Nanobody design against a TIGR02450 family Trp-rich protein

The target was a Trp-rich protein of the TIGR02450 family from Pseudomonadota, possibly one domain of a longer chain, and the binder was a 125-residue nanobody.

Target sequence: MKIQGKQQKLIGSKWTAGSPRNKEKHFELIDTRKADTNRSIIHTLRSVMSGITYHVTHSELQDTKKWRRGWQ

Starting nanobody: QVQLQESGGGTVQPGGSLKLSCSAAPESLSDFLAVGWFRQAPGQEREFVAGIATIGGGTYYADSVKGRFTISRDNAMNAVYLQMNSVKAEDTAVYYCAAMDDDSDIDEPEEYQYWGQGTQVTVSS

The two are predicted to dock like this:
């Protein structure tokens, strides 16, 4: 069987905000989109608490002061 | 337009070490979702060696290299590295850097959209 790749998937991944607003700390990544004309990537995160969605840029999601993978 | 470039290949004795580098131009490697190393020996299919996610920090290895090879990323240098330790004759191959910008399986070569031209690693006994 493959040793591959199942844990790499972004859709469904869990995230923790570094500076929560409105007590929204835990999020699920529900979408990732790339523009056809460039490689600008935008992620859509949904608050577990409220169900409200937010757009987060790829560079912002890489900022460990703002976002950490996993619910923590 | 994306160009990936491998470097660091060469000849190494069994049990030795070698470090491969991958860079991208004009883009940064951090603009991709994952970067992977693959290898191909003559007469063989291209096989997954190691991969690294650009968010969340996940690293992935083929069983054949686990514990011997380490993939790492340096954003400031715009580089991904493959540290090859305790090399064996079966590690002889052309090594390719590849990048993925879709959310797909990191160990499947057909899921990678951008490829370097390869660098030869030869383990001589």
């Amino acid at each position: 069987m493959k040793i591959q790749g199942k844990q790499q998937k972004l859709i469904g991944s869990k995230w923790t905000a570094g500076s929560p607003r409105n007590k929204e700390k835990h999020f699920e990544l529900i979408d990732t989109r790339k523009a056809d004309t460039n490689r600008s990537i935008i992620h859509t995160l949904r608050s577990v608490m409220s169900g409200i969605t937010y757009h987060v840029t790829h560079s912002e999601l890489q900022d460990t002061k703002k976002w950490r993978r996993g619910w923590q | 337009q994306v160009q990936l470039q491998e470097s660091g290949g060469g000849t190494v004795q069994p049990g030795g070490s070698l470090k491969l580098s991958c860079s991208a131009a004009p883009e940064s490697l951090s603009d991709f979702l994952a970067v992977g190393w693959f290898r191909q020996a003559p007469g063989q299919e291209r096989e997954f060696v190691a991969g690294i996610a650009t968010i969340g920090g996940g690293t992935y290895y083929a069983d054949s290299v686990k514990g011997r090879f380490t993939i790492s990323r340096d954003n400031a240098m715009n580089a991904v590295y493959l540290q090859m330790n305790s090399v064996k004759a079966e590690d002889t191959a052309v090594y390719y850097c590849a990048a993925m910008d879709d959310d797909s399986d990191i160990d499947e070569p057909e899921e990678y959209q951008y490829w370097g031209q390869g660098t030869q690693v030869t383990v001589s006994s």

The site on the target comprised loop residues between Met1 and Ile11, strand residues Trp15, Thr32, Lys34, Arg39, Ile41, His43 and Arg69, and helical residues His58, Leu61 and Gln62. Numbering runs sequentially along each chain, without an antibody scheme.

All structures, and all judgments of whether binding rose, fell or held, were computed rather than measured. Each variant was made from the best nanobody so far, called the parent, and compared with it. The starting nanobody had no reliably modelled binding position.

1. Carrying E27D/F32L/I106S/D107M, the complex was predicted to be less stable than the parent's. These substitutions shortened an acid and removed an aromatic ring in CDR1, and took away a branched side chain and a charge in CDR3. Neither nanobody docked convincingly, so no contacts could explain the decline. The parent was kept.

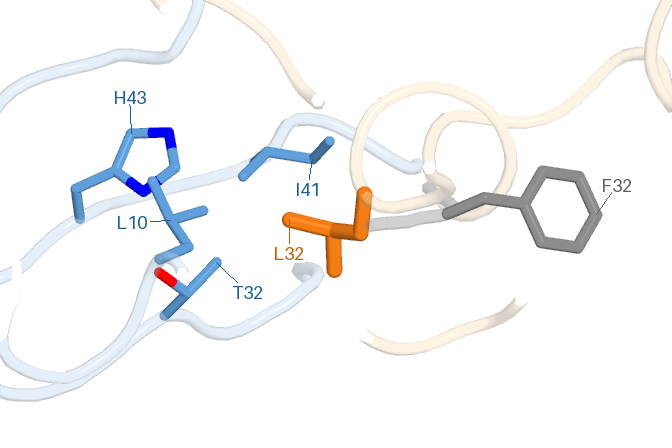
F32L near target Leu10, Thr32, Ile41 and His43, with the parent superposed on the variant's pose, the old side chain gray, the new one orange and target residues blue. Dashes in these pictures mark polar contacts in a single prediction; the discussion ignores those that don't recur across predictions.

2. When D31L/F32Y/I55F was introduced, the modelled complex was weaker. CDR1 lost an acid and gained a hydroxyl, while CDR2 gained an aromatic ring. The nanobody's placement remained uncertain, leaving the cause unknown, and the set was dropped.

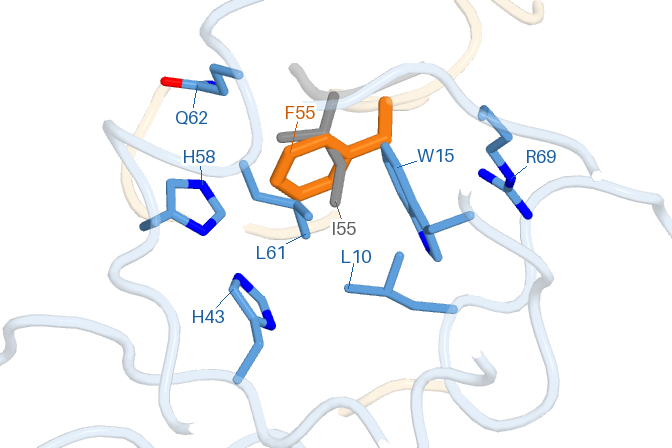
I55F among target Leu10, Trp15, His43, His58, Leu61, Gln62 and Arg69.

3. The T54R/S104P variant was predicted to bind less strongly. It put a long cation in CDR2 and a backbone-restricting proline in CDR3, but again there was no dependable interface to interpret. The starting nanobody remained the parent.

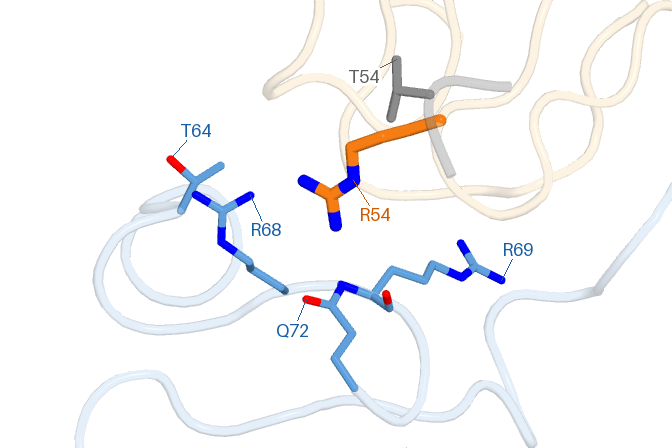
T54R near target Thr64, Arg68, Arg69 and Gln72, with the parent superposed on the variant's pose.

4. With S30G/I106N/D107S, the nanobody was expected to grip the target about the same. A glycine in CDR1 and small polar residues in CDR3 left the binding position unresolved, so the tie said little about what these sites tolerate. None was carried forward.

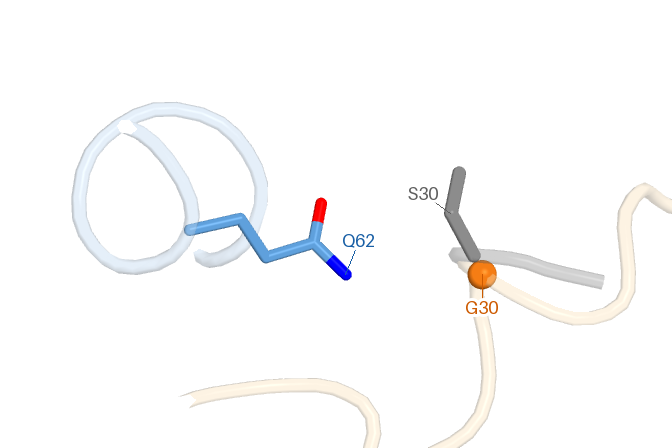
S30G beside target Gln62.

5. Predicted binding of the I55L/G58R/S104G/D105E variant was greatly improved, and it became the parent. A defined interface now appeared. In CDR2, Leu55 nestled among target Leu10, Trp15, His43, His58, Leu61 and Gln62, a largely hydrophobic and aromatic pocket suited to an aliphatic side chain. The binder's Arg58 lay against target Arg69 despite their like charges. In CDR3, Gly104 grazed target Gln8 and Lys9, while Glu105 rested on both and hydrogen-bonded to Gln8. Leucine's fit was an attractive explanation, but the four substitutions arrived together and none could take sole credit.

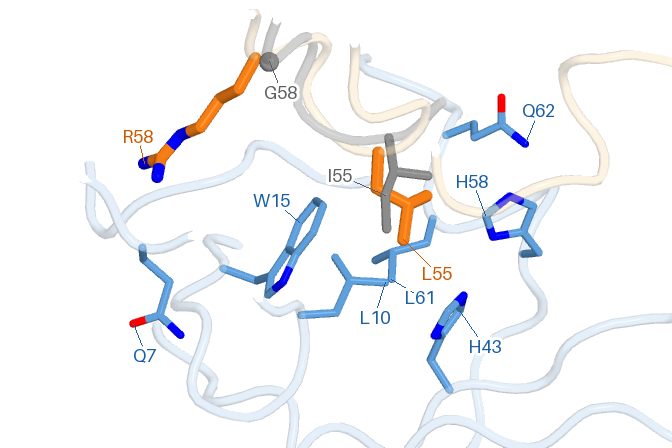
I55L and G58R with target Gln7, Leu10, Trp15, His43, His58, Leu61 and Gln62.

6. Carrying E27H/F32W, the complex appeared far less stable in the model and was set aside. In the parent's CDR1, Glu27 formed a salt bridge with target Arg39, and the backbone of Phe32 hydrogen-bonded to target His58. The variant could no longer be placed reliably. Histidine lacks the negative charge for that bridge, and the larger tryptophan may have displaced the loop.

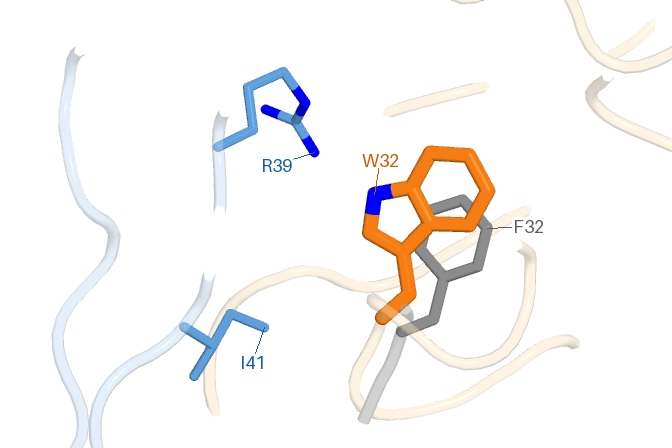
F32W near target Arg39 and Ile41.

7. When S30A/D31E/D107R/Y114F was introduced, the predicted complex was weaker, and the parent stood. In CDR1, Ala30 preserved the backbone hydrogen bonds to target His58 and Gln62, and Glu31 skimmed target Ile41 and His58 as the aspartate had. The losses centered on CDR3. Asp107 had packed against target Ile3 and hydrogen-bonded to its backbone, with its own backbone bonding to target Gln8, whereas arginine only brushed target Gln7. Phe114 lacked the hydroxyl that had bonded to target Arg39, and framework Phe48 also lost contact with target Ile3. Together these losses plausibly explained the decline.

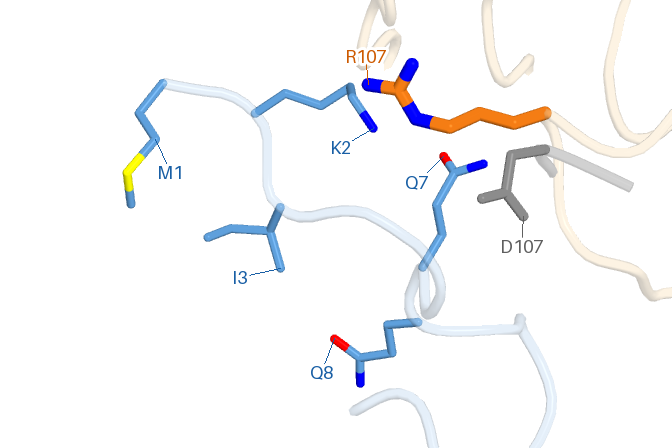
D107R beside target Met1, Lys2, Ile3, Gln7 and Gln8.

8. The T54R/G56N/Y60S variant was computed to bind much less strongly and was discarded. All three sites lay in CDR2. Thr54 had hydrogen-bonded to target His58, and Gly56 had sat lightly against target Trp15 and Arg69. Tyr60 had covered target Ile3, Lys6 and Gln8 while bonding to the backbone of Gln7. No credible docking survived. Serine could hardly replace the ring's surface or reach, though the added bulk at the other sites may also have mattered.

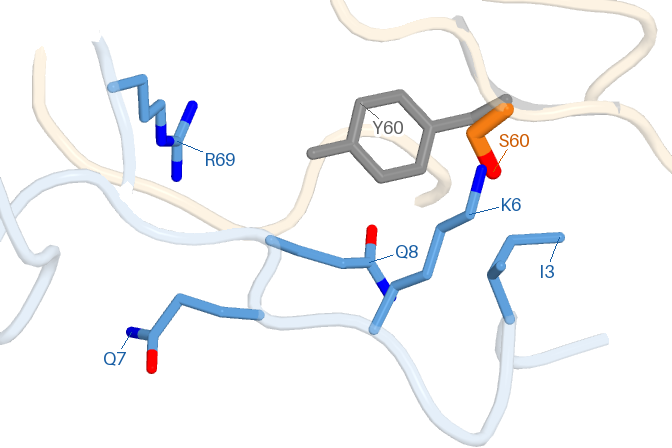
Y60S near target Ile3, Lys6, Gln7, Gln8 and Arg69, with the variant superposed on the parent's pose.

9. With D31I/D103N/I106V, the predicted grip was far worse, so the parent was retained. Asp31 in CDR1 had made only glancing contacts. In CDR3, however, Asp103 had lain against target Lys9 and Leu10 and hydrogen-bonded to the backbone of Leu10 and Ile11, while Ile106 had packed on target Gln8 and bonded to it through its own backbone. The defined pose disappeared. A carboxylate can accept backbone hydrogen bonds at both oxygens, so asparagine may have been a less conservative replacement than it looked, though it was not tested alone.

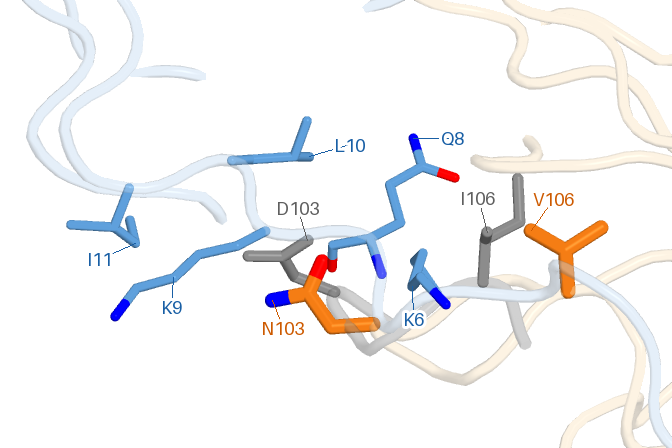
D103N and I106V along target Lys6, Gln8, Lys9, Leu10 and Ile11.

10. Modelled binding of the F32L/D101G/D107K variant was severely impaired, and it was not kept. In the parent's CDR3, Asp101 formed salt bridges with target Lys34 and Arg39, and Asp107 held target Ile3 and Gln8. The variant had no settled position. Removing one acid and reversing another probably suited this basic surface poorly, and replacing Phe32 may have disturbed the CDR1 backbone bond to target His58.

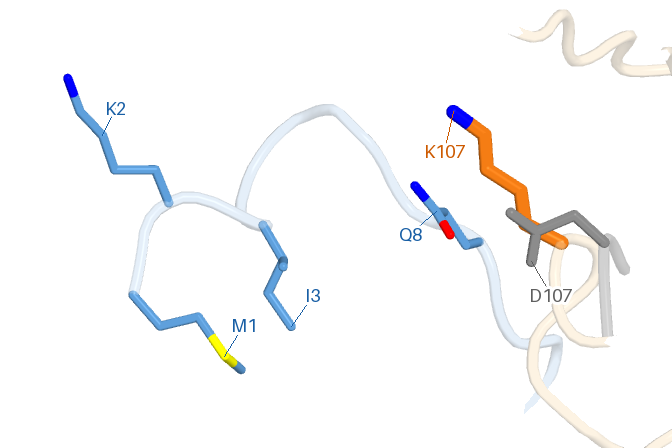
D107K beside target Met1, Lys2, Ile3 and Gln8.

11. Carrying L33R/L55D/D101T/G104L, the complex was predicted to be far less stable and was rejected. Leu33 in CDR1 had rested on target Leu10, Thr32 and Ile41, and Leu55 had filled the neighboring pocket. Both became charged, which is costly if the side chain is buried. CDR3 also lost the Asp101 salt bridges and gained bulk beside target Gln8 and Lys9. Any of these could have explained why the docking became uncertain.

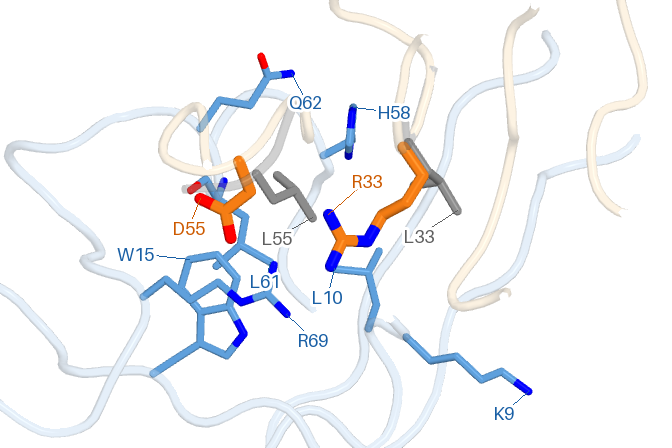
L55D and L33R near target Lys9, Leu10, Trp15, His58, Leu61, Gln62 and Arg69, with the variant superposed on the parent's pose.

12. When L33F/L55P/Y60P was introduced, the computed complex was much weaker, leaving the parent in place. No reliable interface remained. The prolines removed both the leucine in the target's Trp15 pocket and the tyrosine on its N-terminal loop, and may have distorted CDR2 itself. Any effect of the binder's larger Phe33 could not be separated from these.

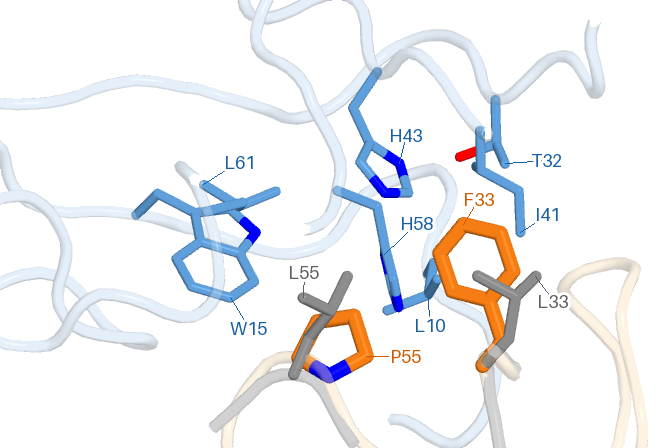
L55P and L33F near target Leu10, Trp15, Thr32, Ile41, His43, His58 and Leu61, with the variant superposed on the parent's pose.

13. The S30N/D102E variant was predicted to bind more strongly and became the parent. Asn30 in CDR1 kept the backbone hydrogen bonds that serine had made to target His58 and Gln62. In CDR3, Asp102 had had no persistent partner, while the longer glutamate just reached target Lys34. Bringing an acid nearer that lysine may have helped, but so light a contact did not fully explain the gain.

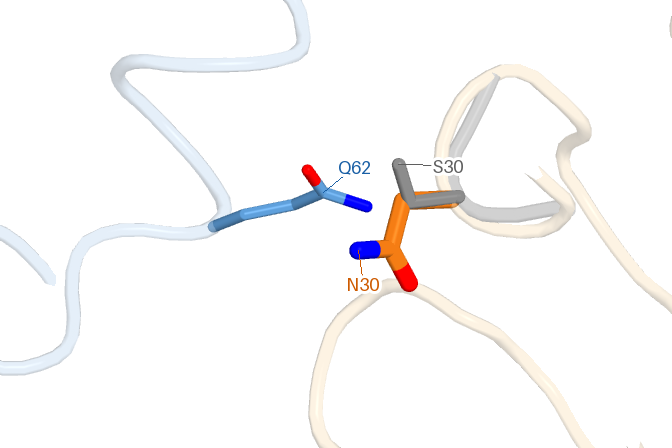
S30N beside target Gln62.

14. With T54I/L55F, the nanobody was expected to grip the target far worse, and the pair was dropped. In the parent's CDR2, Thr54 only grazed target His58 and Gln62, while Leu55 occupied the pocket lined by target Leu10, Trp15 and Leu61. The variant lost its defined position. Phenylalanine is hydrophobic too, so its broad, rigid shape was a likely problem, although the adjacent isoleucine could have contributed.

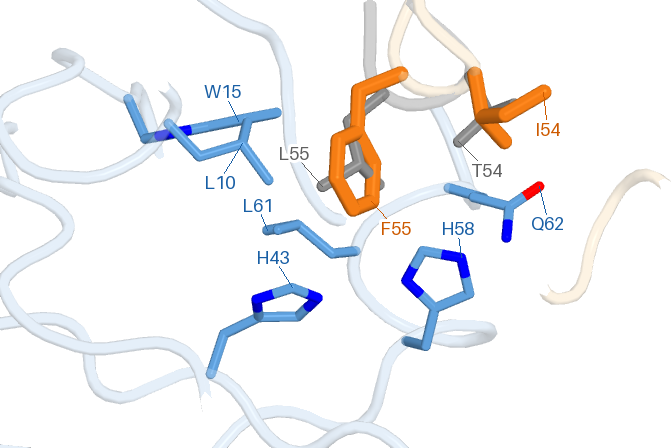
L55F and T54I among target Leu10, Trp15, His43, His58, Leu61 and Gln62.

15. Predicted binding of the S28D/T54I/G57S variant was improved, making it the new parent. Ile54 in CDR2 settled against target Gln62, which threonine had only skimmed. Neither position 28 in CDR1 nor position 57 in CDR2 had a lasting target contact before or after. Isoleucine's extra nonpolar surface was the visible gain, though indirect effects of the others remained possible. Its acceptance here also pointed to Phe55 as the likelier liability in variant 14.

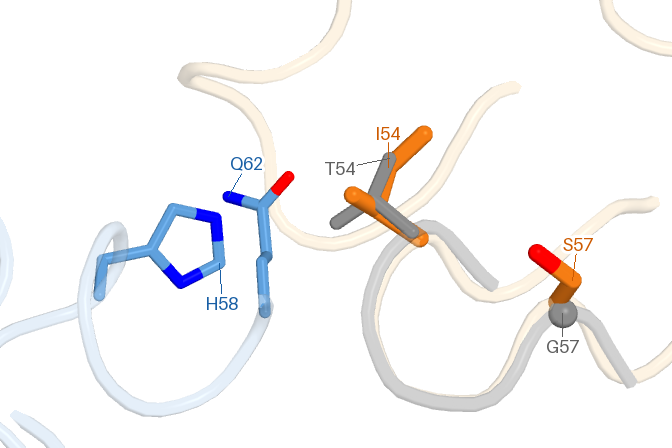
T54I and G57S near target His58 and Gln62.

16. Carrying L33F/G56A/R58G, the modelled complex appeared far less stable and was not pursued. Locally, some contacts grew: Phe33 in CDR1 reached target Leu10 and Thr32 as well as Ile41, the current parent's contact there, and Ala56 in CDR2 pressed more fully on target Arg69. But Gly58 gave up arginine's packing on that residue. The binder also lost the Leu55 backbone bond to target Arg69, the Tyr60 bond to the target Gln7 backbone, and Glu105's packing on target Gln8. Added bulk or the missing arginine may have shifted the interface.

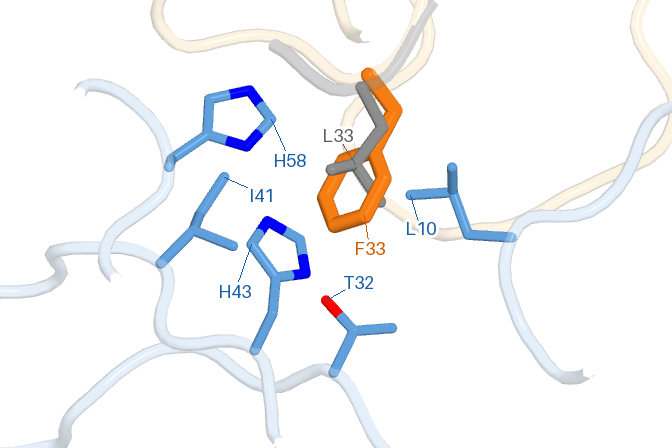
L33F among target Leu10, Thr32, Ile41, His43 and His58.

17. When G104Q/E105H was introduced, the predicted complex was much weaker, and the parent was kept. Gly104 and Glu105 had held CDR3 close to target Gln8 and Lys9, and the variant could not be docked with confidence. Glutamine may have crowded the loop or restricted a turn that glycine allowed, while histidine removed a negative charge beside the lysine.

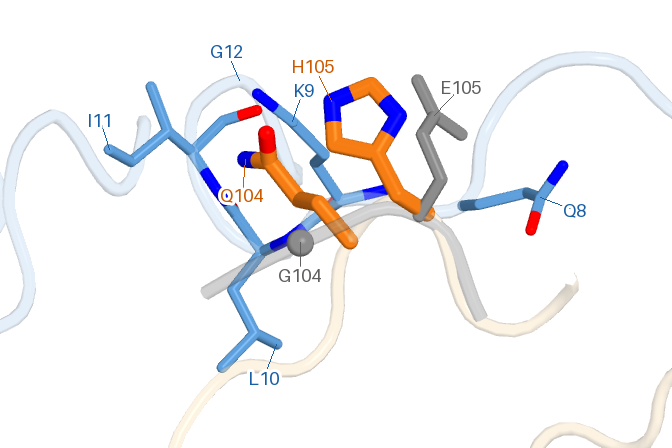
E105H and G104Q near target Gln8, Lys9, Leu10, Ile11 and Gly12, with the variant superposed on the parent's pose.

18. The N30S/R58G/G104S/E105D variant was computed to bind far less strongly and was discarded. These reversions to starting residues left a defined interface, with Ser30 keeping its backbone bonds to target His58 and Gln62. However, Gly58 no longer met target Arg69, Ser104 brushed only target Lys9, and the shorter Asp105 merely grazed target Gln8 and Lys9. The binder's Asp107 also lost its hydrogen bonds to target Gln8. Keeping Leu55 was therefore not enough, and the other substitutions from variant 5 probably contributed as a group.

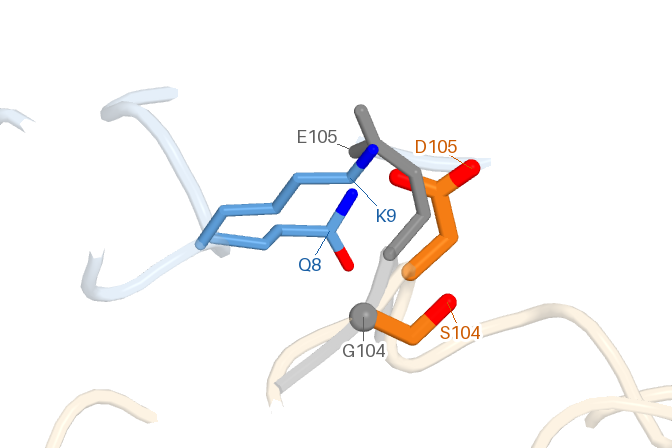
E105D and G104S beside target Gln8 and Lys9.

19. With D31L/L55Y/G56Y/E108T, the predicted grip was far worse, and the parent stood. Asp31 in CDR1 had lightly touched target Ile41 and His58, and Glu108 in CDR3 had just reached target Met1. In CDR2, tyrosines replaced both the pocket-filling Leu55 and Gly56, next to target Trp15 and Arg69. The nanobody lost its reliable placement, most plausibly through crowding there, although it had also lost two acids.

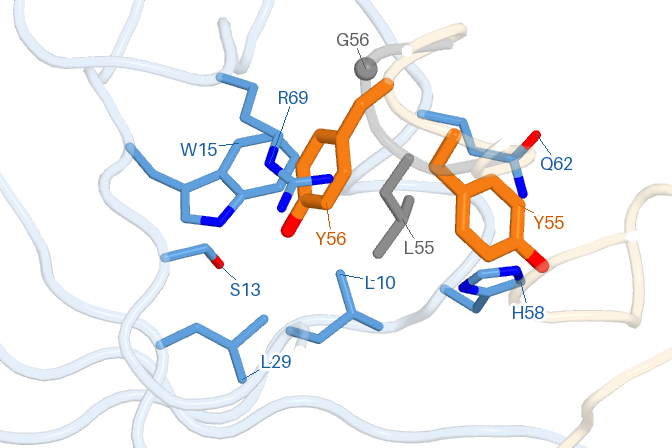
L55Y and G56Y near target Leu10, Ser13, Trp15, Leu29, His58, Gln62 and Arg69, with the variant superposed on the parent's pose.

The best design was variant 15, which carried S28D/S30N/T54I/I55L/G57S/G58R/D102E/S104G/D105E relative to the start. It had a confidently modelled interface and far better predicted binding.

Final nanobody: QVQLQESGGGTVQPGGSLKLSCSAAPEDLNDFLAVGWFRQAPGQEREFVAGIAILGSRTYYADSVKGRFTISRDNAMNAVYLQMNSVKAEDTAVYYCAAMDEDGEIDEPEEYQYWGQGTQVTVSS

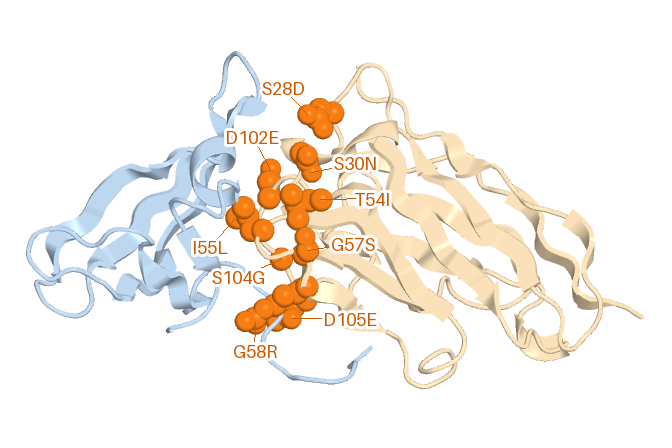
The whole final complex, with the target pale blue, the binder pale orange and the side chains that differ from the start as orange spheres.

Although every substitution was tested in combination, the predictions favored a consistent arrangement. At its center, the binder's Leu55 filled the pocket around target Leu10, Trp15 and Leu61, and all variants with an aromatic, aspartate or proline there fared worse. Beside it, the models favored the binder's Ile54 on target Gln62, Leu33 on target Ile41, a small Gly56, and Arg58 against target Arg69 despite the shared charge. CDR1 positions 30 and 32 held the target's helix through their backbone.

Around that core, the predictions favored acids on the binder: Glu27 and Asp101 for the target's Lys34 and Arg39 patch, Asp103 and Asp107 for the backbone of its N-terminal loop, and Glu105, preceded by Gly104, against its Gln8 and Lys9. The binder's Tyr60 and Ile106, with framework Phe48 and Lys66, completed the hold on that loop. The changes to avoid, on this computed evidence, were neutralizing or reversing those acids, putting charge in place of the leucines, adding bulk at binder positions 55, 56 and 104, and removing the Tyr60 ring.